# Mutating a nanobody against a Mucilaginibacter ASCH domain-containing protein

Target sequence: MVISFNKKFVEPILTGSKIHTIREDAKGRWRPGITMHMYTGGRFSKEYRQFIEMDCRSVQDVYMTYYNGKLEVSVDDTLIYGYPERNEFAISDGFADWEDFEKWWIPILMNDPELKYKGRVIHWTNIKY

Starting nanobody, numbered sequentially along its chain: QVQLQESGGGLVQPGGSLRLSCIASGRTFDIVNLGWFRQVPGKERTFVSGIYVENDSPYYVNSVKGRFTISRDRAKNTVYLQMNSLKPEDTAVYYCAARGRYSTETYWGQGTQVTVSS

All structures and binding changes here are computed predictions, and none is confirmed by measurement.

## 1. E54→D

Binder E54, in CDR2, rests against target N126. Does E54→D make binding tighter or looser than in the starting sequence?

Prediction: Neither; it binds about as well. The shorter aspartate only grazes target T125, N126 and I127, while binder N55 now meets N126, perhaps compensating. The parent sequence stays.

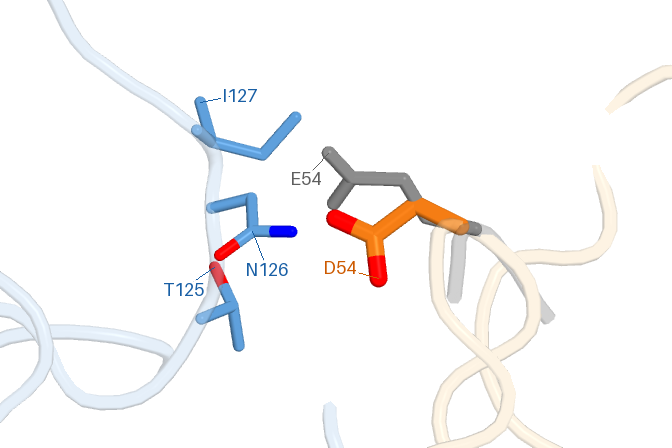
E54→D beside target T125, N126 and I127, with the old side chain gray, the new one orange and the target blue. Here and below, any dashes link polar atoms that lie close in one sampled model; the text counts only contacts that most of the models share.

## 2. N33→H and Y52→V

Binder N33 (CDR1) touches target T15 and G16. Binder Y52 (CDR2) contacts target G16 and T125 and hydrogen-bonds to W124. Should we expect N33→H with Y52→V to boost binding?

Prediction: No, expect a steep decline, with no reliable pose. Valine may leave the ring's space empty, or histidine may crowd the target loop. Both are dropped.

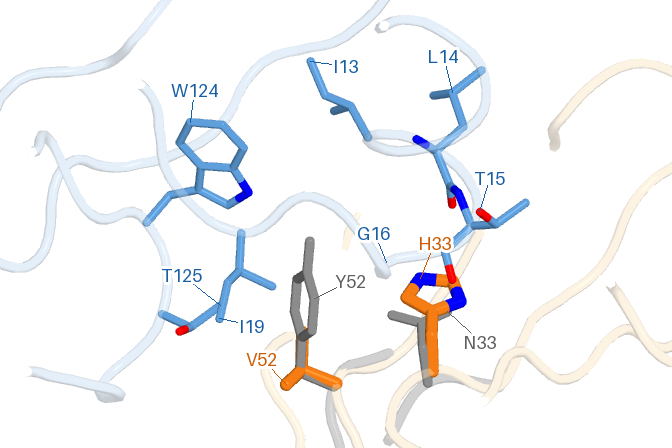
Y52→V and N33→H, overlaid on the parent pose, near target T15, G16, W124 and T125.

## 3. Y102→G

Binder Y102 (CDR3) lies against target helix residue E88. Does Y102→G make the nanobody stick better?

Prediction: No, binding stays roughly where it was. Glycine merely brushes target I91, suggesting that the ring's contact adds little. The parent keeps tyrosine.

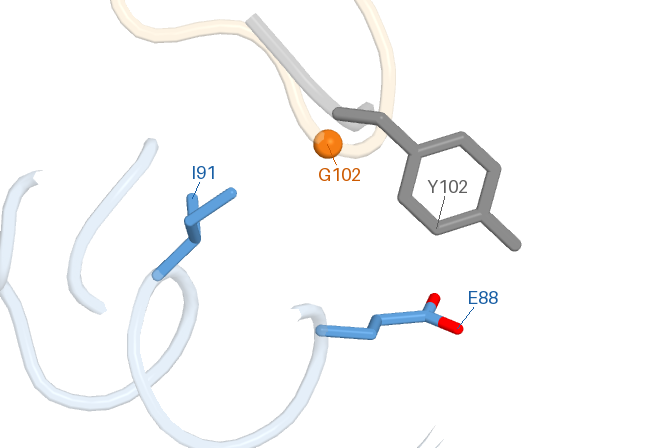
Y102→G near target E88 and I91.

## 4. D30→G and E54→N

Binder D30 (CDR1) has no lasting target contact, and E54 touches target N126. Do D30→G and E54→N leave affinity intact?

Prediction: No, affinity drops sharply, and the pose becomes uncertain. Glycine might loosen CDR1, or the charge at 54 might matter, since aspartate is tolerated. Neither mutation is isolated or kept.

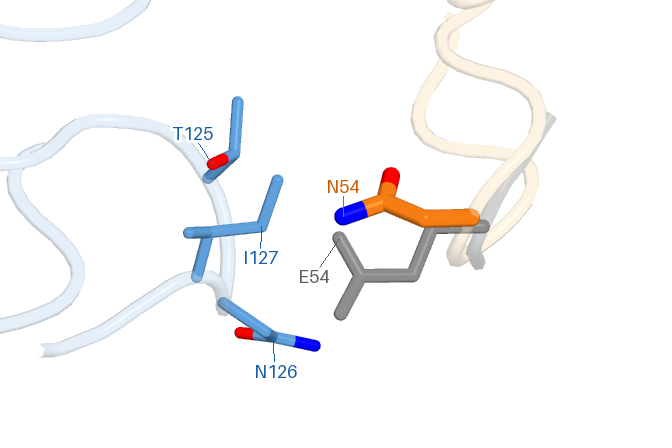
E54→N, overlaid on the parent pose, near target T125, N126 and I127.

## 5. Y52→T and Y102→H

Binder Y52 contacts target G16, W124 and T125, while Y102 meets target E88. With Y52→T and Y102→H, is binding tighter or looser?

Prediction: Much looser, without a dependable pose, so the parent stands. This mutant also trades the ring at 52 for a small branched residue, a plausible cause, though histidine may contribute.

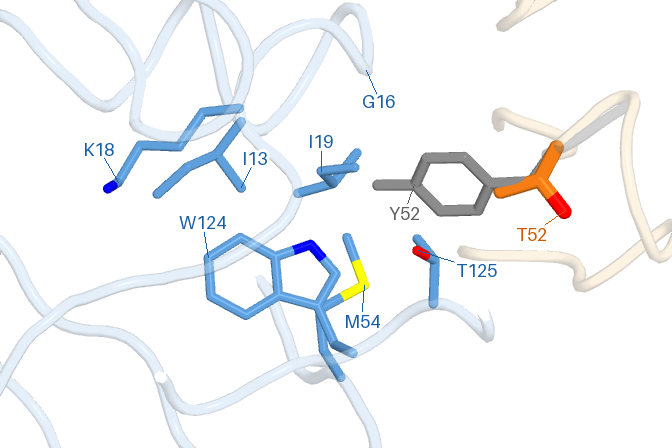
Y52→T, overlaid on the parent pose, near target G16, M54, W124 and T125.

## 6. R99→D

Binder R99 (CDR3) touches and hydrogen-bonds to target T15 and S17. Is R99→D likely to boost binding?

Prediction: No, a large decline is likely, and no pose is convincing. Aspartate's charged side chain cannot donate hydrogen bonds, which this patch probably needs. Arginine stays.

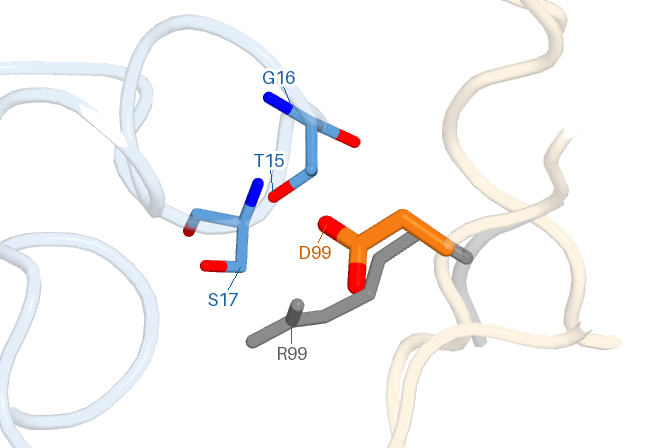
R99→D, overlaid on the parent pose, near target T15, G16 and S17.

## 7. R99→I

Binder R99 again starts with its bonds to target T15 and S17. Does R99→I improve the nanobody's grip?

Prediction: No, binding is far worse, and the complex cannot be placed reliably. Isoleucine offers only hydrocarbon, presumably leaving the target's polar groups unpartnered. It is discarded.

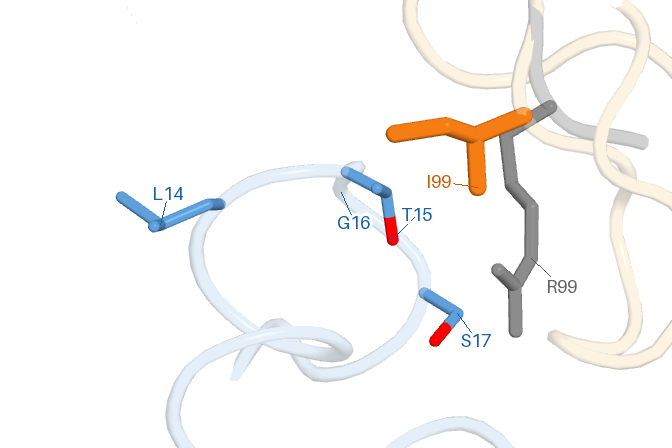
R99→I, overlaid on the parent pose, near target L14, T15, G16 and S17.

## 8. N55→S and Y59→F

In CDR2, binder N55 grazes target R57 and N126. Binder Y59 lies against target L14, I52 and M54 and hydrogen-bonds to the L14 backbone. Does affinity survive N55→S with Y59→F?

Prediction: No, it falls steeply. Binder S55 skims only N126, and E54 gains contact with target I127. F59 keeps the hydrophobic contacts but loses the hydrogen bond. The missing hydroxyl is the likelier cause, though serine is not excluded. Both are dropped.

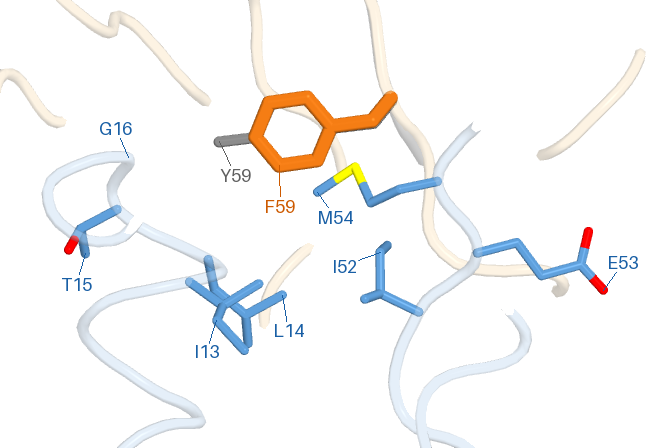
Y59→F near target L14, I52 and M54.

## 9. Y102→L

Binder Y102 rests on target E88. Does the Y102→L mutant bind more tightly or more loosely?

Prediction: Far more loosely, with no trustworthy pose. Since glycine is tolerated, lost contact does not explain this; branched, nonpolar leucine may fit poorly beside the glutamate. Tyrosine stays.

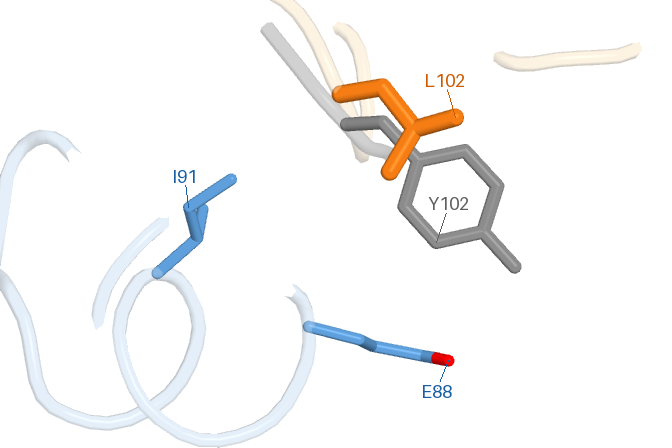
Y102→L, overlaid on the parent pose, near target E88 and I91.

## 10. T104→E and T106→D

In CDR3, binder T104 contacts target A96, and T106 grazes target T15. Should T104→E with T106→D boost binding?

Prediction: No, expect a large loss and an unresolved pose. Negative charge may be unwelcome against nonpolar A96 or near target E11, but the two effects cannot be separated. Neither mutation is kept.

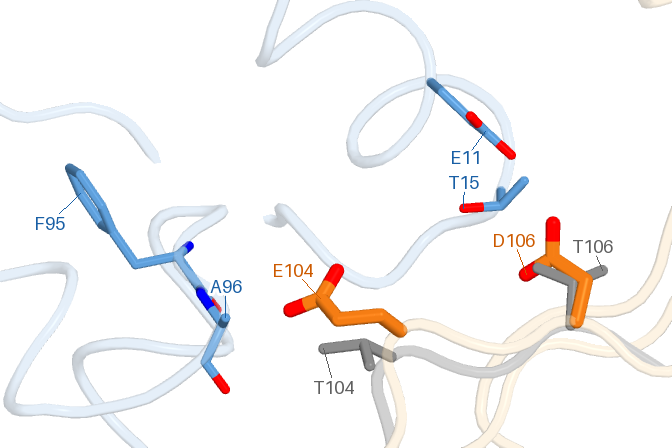
T104→E and T106→D, overlaid on the parent pose, near target E11, T15, F95 and A96.

## 11. R101→Q

Binder R101 (CDR3) only brushes target E88, I91 and I127. Does R101→Q make the nanobody stick better?

Prediction: Yes, it improves binding. Glutamine makes no persistent target contact, so the contacts do not explain the gain. This mutant becomes the parent sequence.

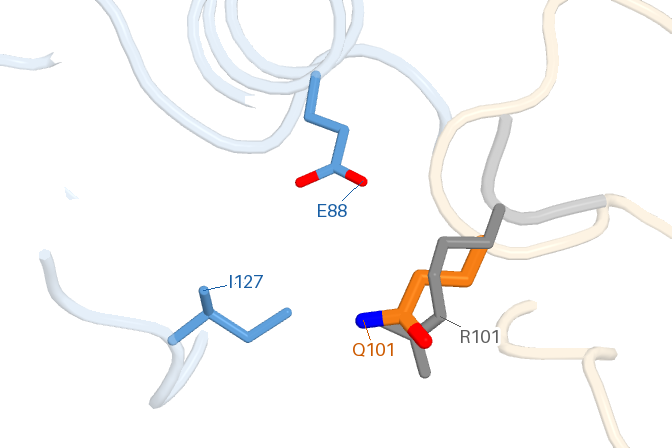
R101→Q near target E88 and I127.

## 12. Y52→F and R99→T

In this parent, binder Y52 contacts target G16, M54 and T125 and hydrogen-bonds to W124. Binder R99 touches target T15 and S17, hydrogen-bonding to T15. Do Y52→F and R99→T leave affinity unchanged?

Prediction: No, affinity increases. F52 loses the hydrogen bond but nestles against all four target residues, suggesting that the ring matters more than the hydroxyl. T99 hydrogen-bonds to the T15 backbone and touches S17; unlike aspartate or isoleucine, it has a side-chain donor. Neither mutation earns the credit alone, and both enter the parent sequence.

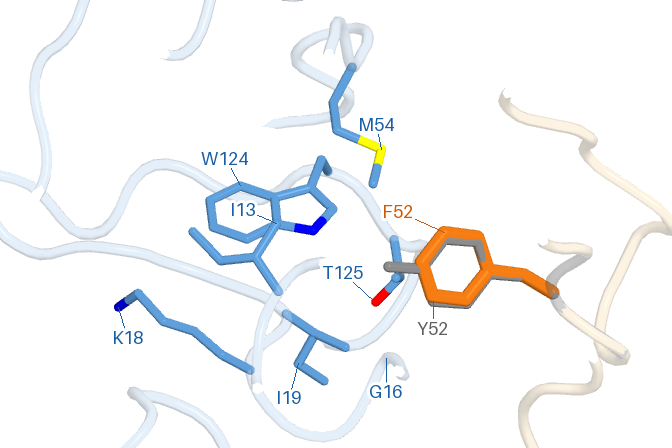
Y52→F near target G16, M54, W124 and T125.

## 13. E54→D

Binder E54 now forms a salt bridge with target R57, touches N126 and hydrogen-bonds to its backbone. In this setting, does E54→D tighten or loosen binding?

Prediction: Neither, to any clear degree. Aspartate keeps all these interactions, and binder N55 gains a hydrogen bond to target R57. Either acid apparently serves, and the parent retains glutamate.

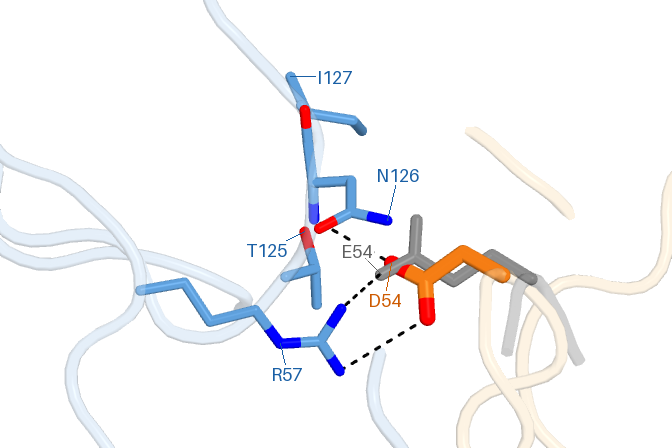
E54→D near target R57, T125, N126 and I127.

## 14. N33→H and T106→L

Binder N33 sits against target T15 and G16, while T106 skims T15. Can we expect a boost from N33→H with T106→L?

Prediction: No, expect a severe decline, with no credible pose. Both mutations add bulk near T15 and may crowd it. Histidine at 33 features in two heavy losses, but never alone. The parent is unchanged.

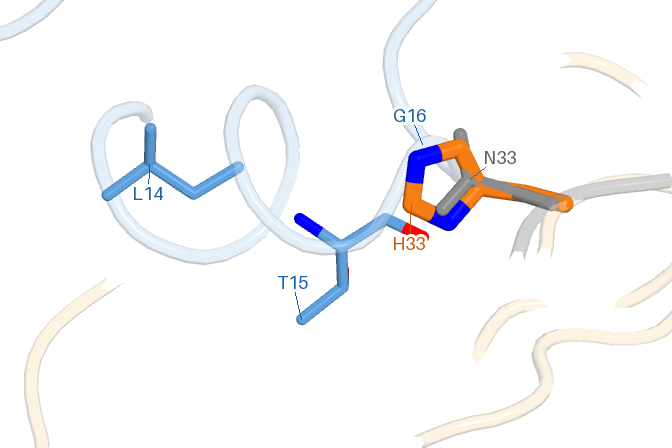
N33→H, overlaid on the parent pose, near target L14, T15 and G16.

## 15. P58→T and Q101→R

Neither binder P58 (CDR2) nor Q101 holds a target contact. Do P58→T and Q101→R improve binding?

Prediction: No, binding is about the same. Neither new residue engages the target, though binder E54 gains contact with target T125. Glutamine's earlier advantage may depend on context, or P58→T may offset its loss. The parent stays.

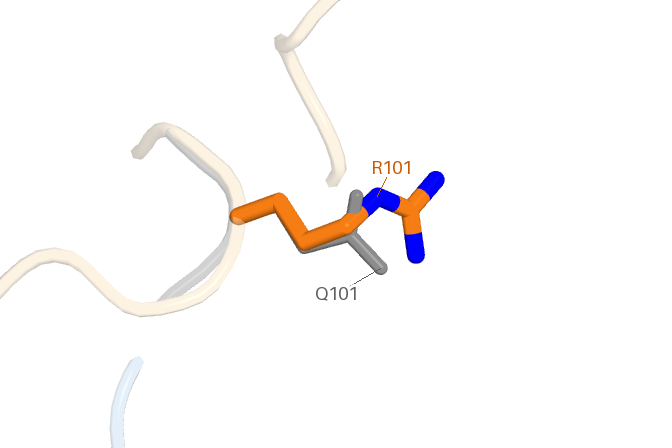
Q101→R, with no target residue close enough to be drawn.

## What the predictions favor

The best design carries Y52→F, R99→T and R101→Q. It has a confidently modelled interface and is predicted to bind far better than the starting nanobody.

Final sequence: QVQLQESGGGLVQPGGSLRLSCIASGRTFDIVNLGWFRQVPGKERTFVSGIFVENDSPYYVNSVKGRFTISRDRAKNTVYLQMNSLKPEDTAVYYCAATGQYSTETYWGQGTQVTVSS

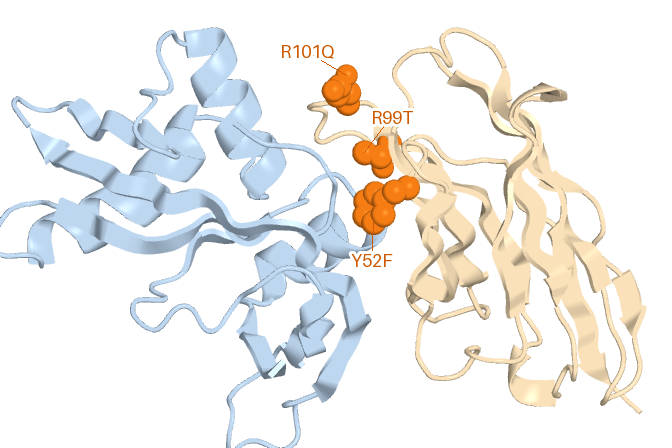
The final complex, with the target pale blue, the binder pale orange and the mutated side chains as orange spheres.

The predictions favor aromatic rings in CDR2: phenylalanine at binder 52 against target G16, M54, W124 and T125, and tyrosine at 59, covering target L14, I52 and M54 while bonding to the L14 backbone. They also favor a hydrogen-bond donor at binder 99 for target T15, either acid at 54 near target R57 and N126, and compact N33 and T104.

Binder F37 and F47 add framework contacts with target T15, L14 and I52. Binder S57 hydrogen-bonds to target R57, and binder K65 pairs with target E53. These four positions are untested.

The clearest substitutions to avoid are aspartate or isoleucine at binder 99 and leucine at 102, where tyrosine or glycine serves. Evidence from paired mutations also cautions against small branched residues at 52, extra bulk at 33 or 106, acids at 104 or 106, and removing the charge at 54 or the hydroxyl at 59.